# Designing a minibinder for a YtkA-like domain

How does a small helical protein grip a surface made largely of β-strands? Such a site mixes nonpolar side chains with charged ones and with backbone groups that give up water only at a cost. The target here is a YtkA-like domain-containing protein from Chloroflexota, and the binder has 75 residues.

Target sequence: MQVDFAFICDYADASNKINALGIGFDTIMAQKAPVKHPSFFLVIQMRATIVEAGEKNFEVHLIDDDGREIVPSLKGKINIPRPPAGTENTGRIAMRYDNIEFPNFGSYSIHIVVEGHEMVRIPLRVAQAPGPVTQ

Starting binder: SAINKAQEFALNLAAWRGESNLKSFKEEVKKDPASYEEKKEILEALKKVIKNFELSEEYRKKIYKAIEEVLKELQ

Here is the predicted structure of the unmutated complex.
Amino acid sequence: MQVDFAFICDYADASNKINALGIGFDTIMAQKAPVKHPSFFLVIQMRATIVEAGEKNFEVHLIDDDGREIVPSLKGKINIPRPPAGTENTGRIAMRYDNIEFPNFGSYSIHIVVEGHEMVRIPLRVAQAPGPVTQ
Amino acid sequence: SAINKAQEFALNLAAWRGESNLKSFKEEVKKDPASYEEKKEILEALKKVIKNFELSEEYRKKIYKAIEEVLKELQ
């Protein structure tokens, strides 16, 4: 099983193909912590062979530098259907994260785990913005 | 398929847990151009698929309530 691409962005949907805006999203700037960010999206496209089809344990974690979950992790089972034609199938997911509170400035990461194997690690930095402009 | 679409809804509902996510879910279902029967099939499948995710009992009840509310509104 392979990852074709994974990223965070300002907006995405997966109604048919992926539509995504603001790819390259890697830093949230704020004057003070805790920092509440309105929204961002997590996008992943995965590729599976016919023998890899079926029910898979699927997890998404958003953690701080100490490995602490800052929101409840997503844990569940997803079904990867057999390809109707050919030997491979692709799956696309666009997930919205609303009003996430980051307790502190620092490094965070998003981890996507399938069947106990980490498939993706996406870094995200929350940094203090420069103070008000002095005249 | 209905199951695949239900899985997409379930993933989004499970990723973030709050009233705005439930509101967004209901709005997305309502504006979808699919027929009432197709939407009903997806929502009935969602009731089953959401059980595949680890969620609090309180939040599960809110999801089921949102599904029933949108089913009523679609009629």

The structures are computed, so every effect on binding is a prediction rather than a measurement. Each variant is built on and compared with the baseline, the best design so far. Mutations always refer to the binder.

## Around target L74 and M95

Problem: Binder F53 sits in the loop after helix 3. What does F53N do?

Solution: Predicted affinity is far lower. F53 rests against target L74 and G76, whereas the variant cannot be docked reliably. A small amide probably cannot replace the ring's broad nonpolar face.

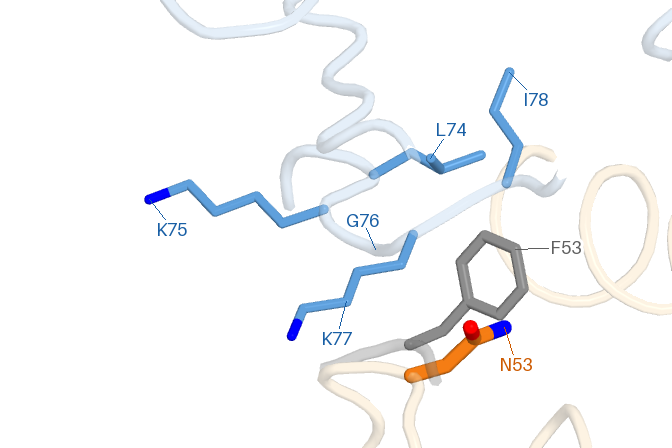
F53N overlaid on the baseline pose near target L74 and G76, with the old side chain gray, the new one orange and target residues blue. The close-ups each come from a single predicted structure, whose polar contacts are dashed; the text follows the consensus of the predictions, so the two can differ.

Problem: How does L11Q, in helix 1, fare?

Solution: It ranks far lower. L11 nestles among target F58, L74, I78 and I93, and with glutamine the pose becomes uncertain. Burying an amide in this hydrophobic patch likely costs hydration without supplying hydrogen-bond partners.

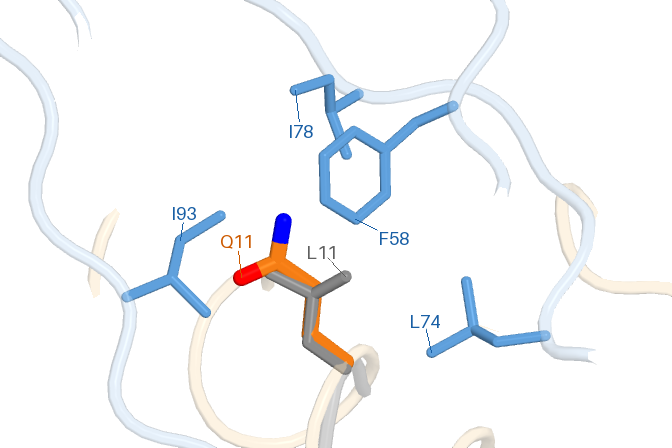
L11Q overlaid on the baseline pose, with target F58, L74, I78 and I93.

Problem: What follows from F53Y?

Solution: Predicted affinity decreases, though less than with asparagine. No dependable pose shows whether the contacts with target L74 and G76 survive. The ring may retain some value while its hydroxyl adds unwelcome bulk or polarity.

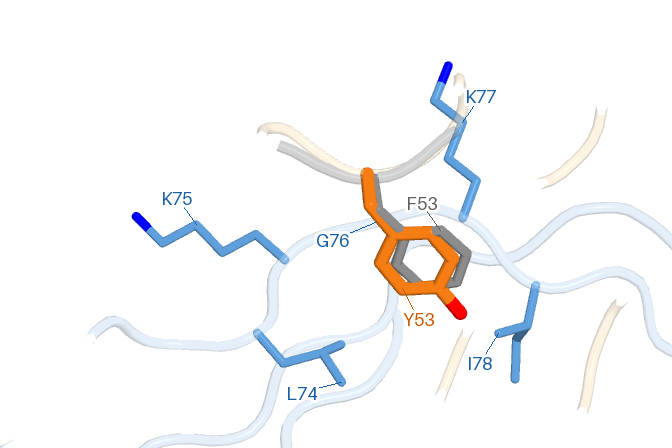
F53Y overlaid on the baseline pose along target L74 to I78.

Problem: What about N12K+F53Y?

Solution: The pair is predicted to weaken binding greatly. In helix 1, N12 hydrogen-bonds to the backbone of target A94 and R96, while the variant has no trustworthy pose. The drop exceeds that of F53Y alone, suggesting that lysine is a poor substitute for the amide.

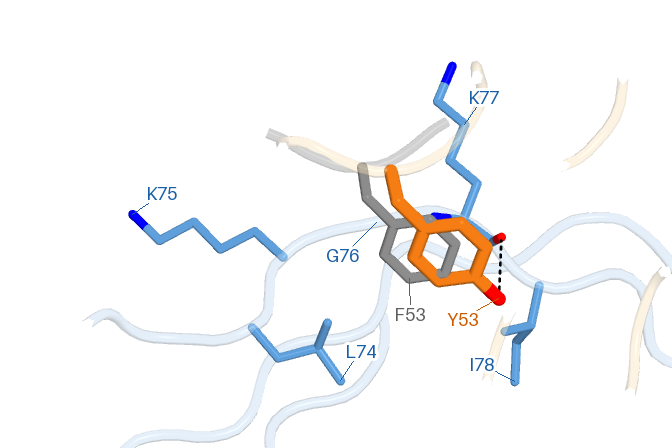
F53Y in the double variant, beside target L74 to I78.

Problem: How does Q7Y+L11G change helix 1?

Solution: The modelled interface deteriorates sharply, leaving the pose unresolved. Baseline Q7 touches target I78 and hydrogen-bonds to the N79 backbone. Glycine removes the hydrophobic side chain at 11 and may loosen the helix, but the mutations' effects cannot be separated.

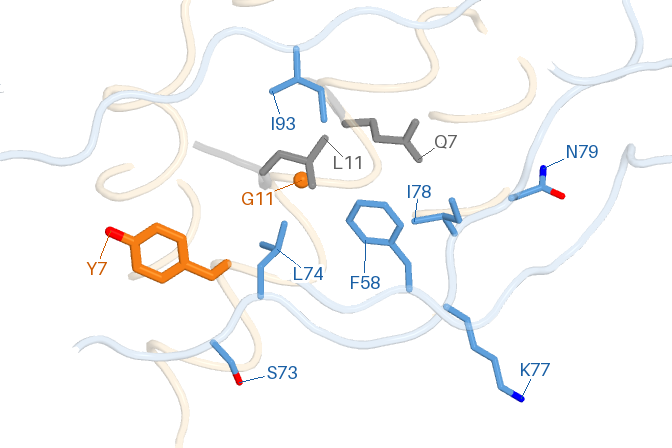
Q7Y+L11G near target F58, L74, I78, N79 and I93.

Problem: Binder A15 lies in the loop after helix 1. What is the effect of A15S?

Solution: Predicted affinity is much lower. The alanine methyl meets target M95, but the serine variant finds no reliable placement. A hydroxyl may be costly to bury against methionine.

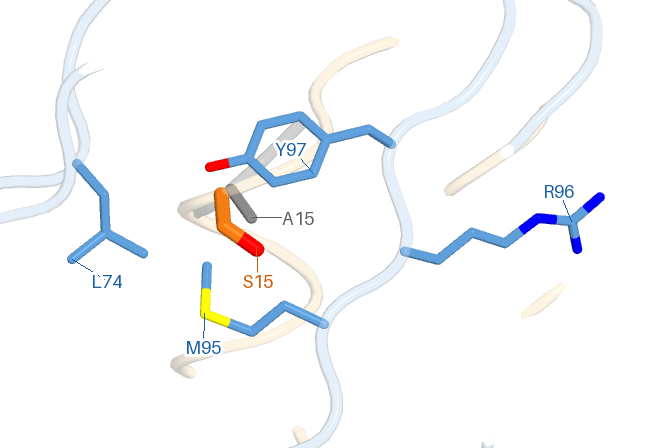
A15S overlaid on the baseline pose, with target L74, M95, R96 and Y97.

Problem: Where does N12S+A15G rank?

Solution: It ranks far lower, again with an uncertain pose. Serine may be too short for N12's bonds to the target backbone, and glycine lacks the methyl that meets target M95. Either could be responsible. The starting design remains the baseline.

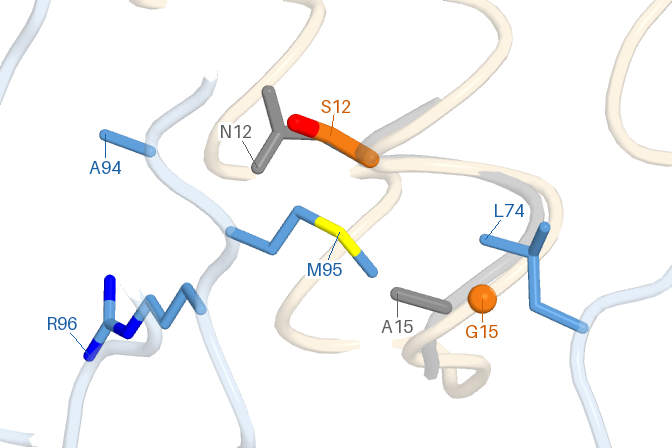
N12S+A15G overlaid on the baseline pose, with target L74, A94, M95 and R96.

## Helix 1 and the segment that follows

Problem: What does I3W+W16P do to helix 1 and the adjoining loop?

Solution: Predicted affinity increases, and this variant becomes the baseline. I3 has no steady contact, and W3 only grazes target N79. W16 lies against target D98, whereas P16 meets V71 and Y97, plausible partners for its nonpolar ring. Binder S20 now touches D98, although N12 and R17 lose their bonds to the backbone of target A94 and S73, respectively. The contacts point toward proline, but neither mutation is tested alone.

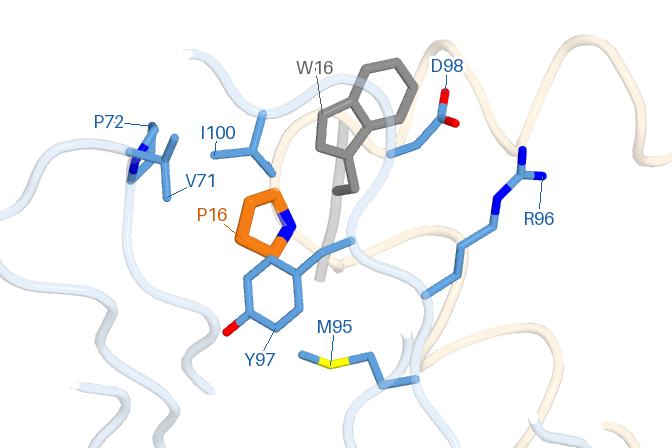
W16P with target V71, P72, Y97, D98 and I100.

Problem: How does K5R, in helix 1, compare?

Solution: Predicted affinity is essentially unchanged, so K5 stays. Arginine turns a glancing contact with target S15 into a fuller one, and binder N21 comes against target R96. The charge is conserved, and the added contact brings no evident benefit.

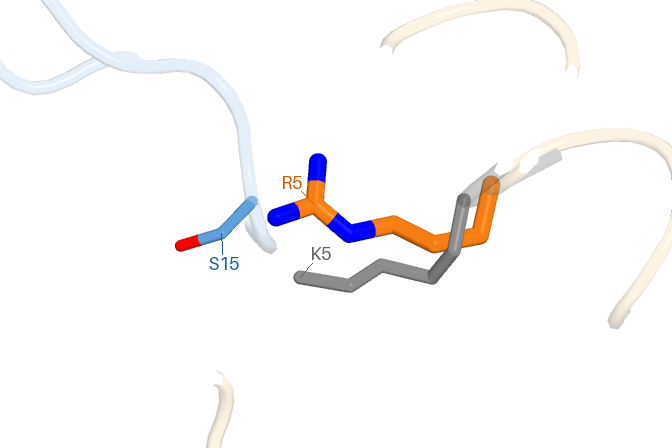
K5R beside target S15.

Problem: What happens with the loop mutation R17I?

Solution: The modelled interface deteriorates. R17 lies along target N99 and I100, while isoleucine meets D98 and I100, and binder A15 loses touch with target M95. A branched hydrocarbon may suit this partly polar spot less well than a long, flexible side chain with a polar tip.

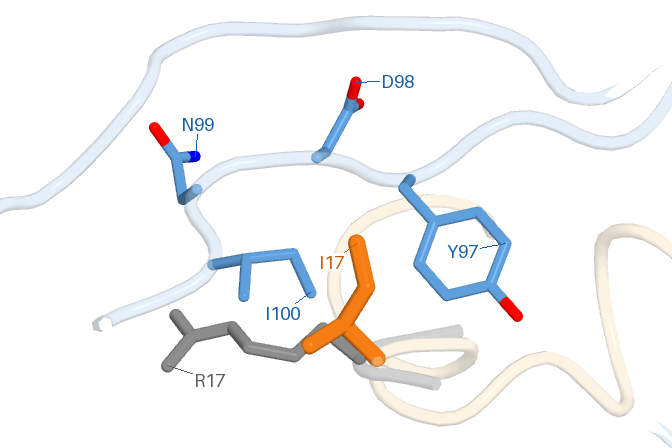
R17I with target Y97, D98, N99 and I100.

Problem: What does Q7L do?

Solution: It ranks about the same and is not kept. Leucine loses Q7's contact with target I78 and its bond to the N79 backbone. Binder L11 also parts from target F58, and S20 from D98, while R17 nears the like-charged target K36. The contacts do not explain why these changes cost so little.

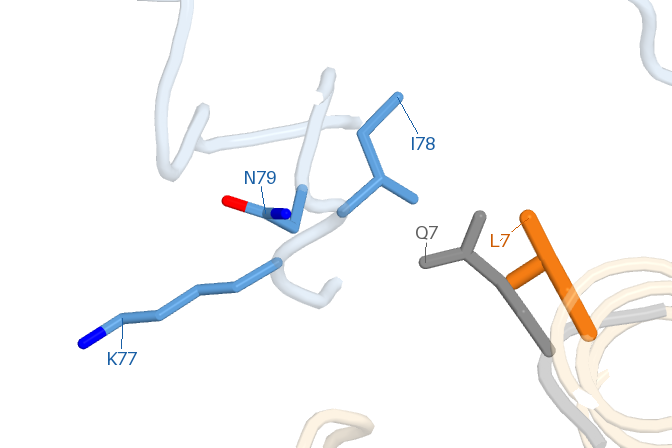
Q7L beside target K77, I78 and N79.

Problem: How does N12V+S24N, spanning helices 1 and 2, fare?

Solution: Predicted affinity is lower. Valine cannot make N12's hydrogen bond to the target R96 backbone and merely brushes A94. Position 24 stays at the fringe of R96 with either side chain. The lost bond is the likelier cause, although the pairing leaves this unproven.

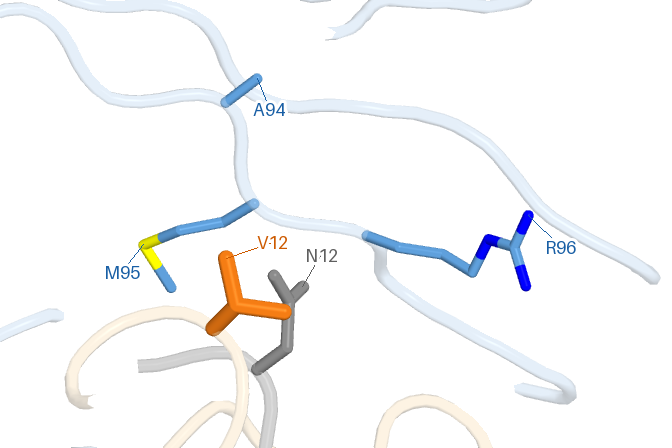
N12V with target A94, M95 and R96.

## Along the target's A94 strand and its surroundings

Problem: What is the result of E8N in helix 1?

Solution: It is predicted to strengthen binding and joins the baseline. E8 only skims target A14 and S15, whereas N8 hydrogen-bonds to the backbone of R92 and A94. Binder N12 regains its bond to A94 and also touches M95. Unlike a carboxylate, an amide can both donate and accept hydrogen bonds, which probably suits the exposed strand backbone.

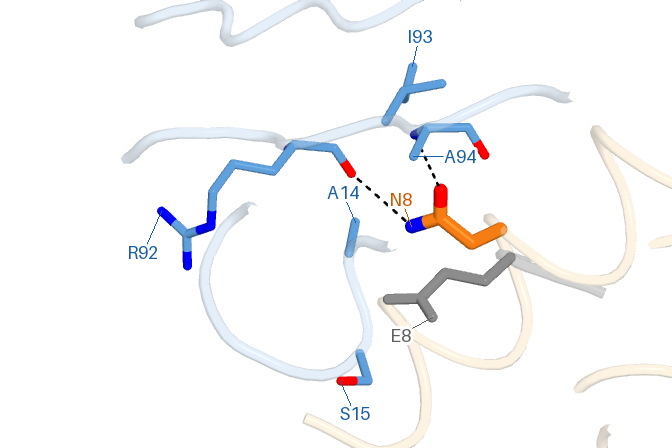
E8N with target A14, S15, R92, I93 and A94.

Problem: What does K5T+S20N change?

Solution: Predicted affinity holds roughly level, and the baseline stands. T5 replaces K5's contact with target S15 by a hydrogen bond to its backbone. In helix 2, N20 gives up S20's bond to target D98, and N21 loses its bond to target R96. Gains and losses may cancel, or these bonds may matter little.

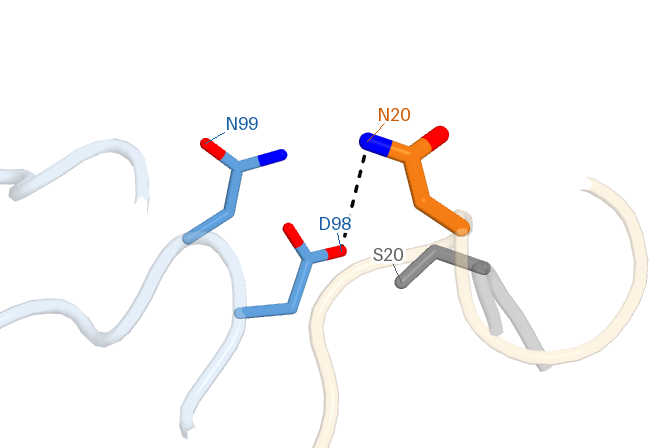
S20N beside target D98 and N99.

Problem: How does Q7M+A15Q compare?

Solution: This variant ranks lower. M7 keeps the contact with target I78 but loses the N79 bond. Q15 still meets target M95 and adds a bond to the R96 backbone, while binder L11 and R17 gain contacts with M95 and D98, respectively. Since Q7L is roughly neutral and A15S costly, polarity at 15 is a plausible culprit, but the contacts do not settle it.

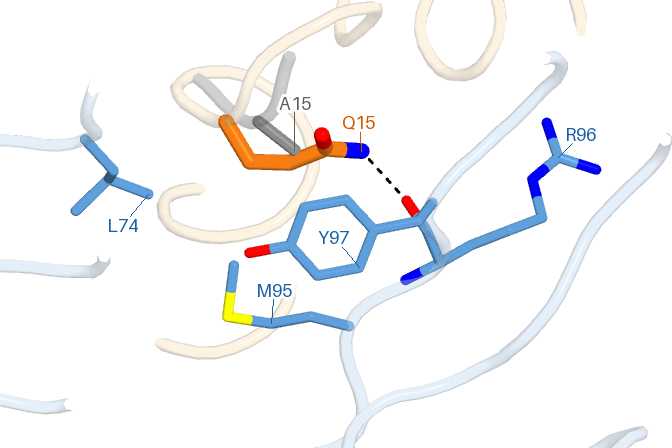
A15Q with target L74, M95, R96 and Y97.

## Near target V71, L74 and I93

Problem: What follows from P16F?

Solution: Predicted affinity decreases steeply. Phenylalanine keeps proline's contacts with target V71 and Y97 and adds I100. However, binder N8 loses its bonds to the backbone of target R92 and A94, and R17 loses its bond to the N99 backbone. The larger ring, or the loss of proline's rigidity, may shift the loop and helix out of register.

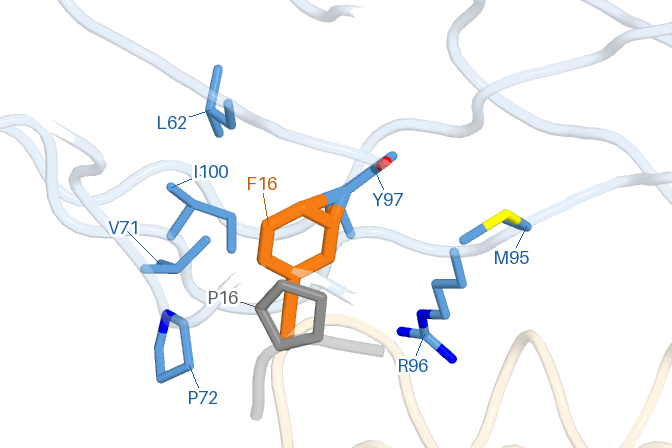
P16F among target L62, V71, P72, Y97 and I100.

Problem: What is the effect of L11V?

Solution: The modelled interface improves, and V11 is carried forward. Valine keeps the contacts with target L74 and I93, gives up F58 and I78, and gains M95, which binder N12 no longer touches. Unlike glutamine or glycine, it preserves a hydrophobic side chain, and its smaller size may let the helix seat more comfortably.

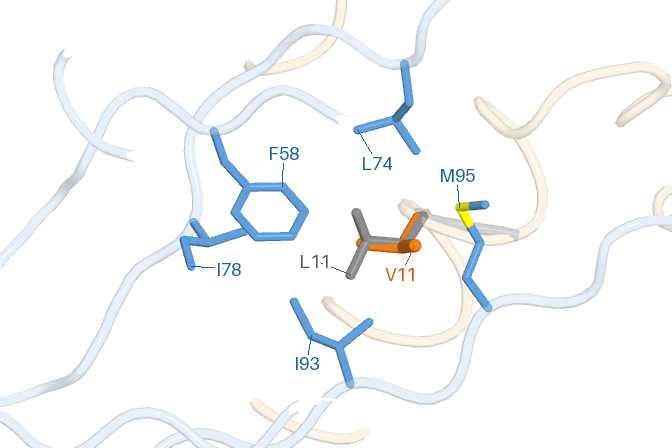
L11V with target F58, L74, I78, I93 and M95.

## What this target wants

The best design carries I3W+E8N+L11V+W16P. It ranks far higher than the start, and its interface is predicted with confidence.

Final binder: SAWNKAQNFAVNLAAPRGESNLKSFKEEVKKDPASYEEKKEILEALKKVIKNFELSEEYRKKIYKAIEEVLKELQ

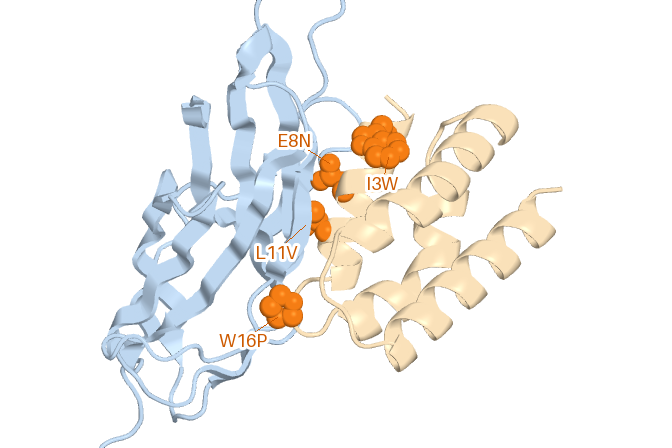
The final complex, with the target pale blue, the binder pale orange and the mutated side chains as orange spheres.

The predictions favor a closely fitted nonpolar center: valine at binder position 11 against target L74, I93 and M95, alanine at 15 against M95, and phenylalanine at 53 against L74 and G76. Beside it, they favor asparagines at 8 and 12 that bond to the backbone of target R92, A94 and R96, although the evidence for 12 comes from paired mutations. In the loop, proline at 16 suits target V71 and Y97, and arginine at 17 suits the region around D98 and N99.

Binder N52 and E54 pair backbone to backbone with target K77 and K75, but neither is tested. Positions 5, 7 and 20 appear more tolerant, and the contribution of W3 is unclear.

The predictions argue against polar groups at 11, 15 and 53, loss of the amide at 12, a bulky aromatic at 16 and isoleucine at 17. Added contact is no guide by itself if it disturbs the hydrogen bonds along the target's strand.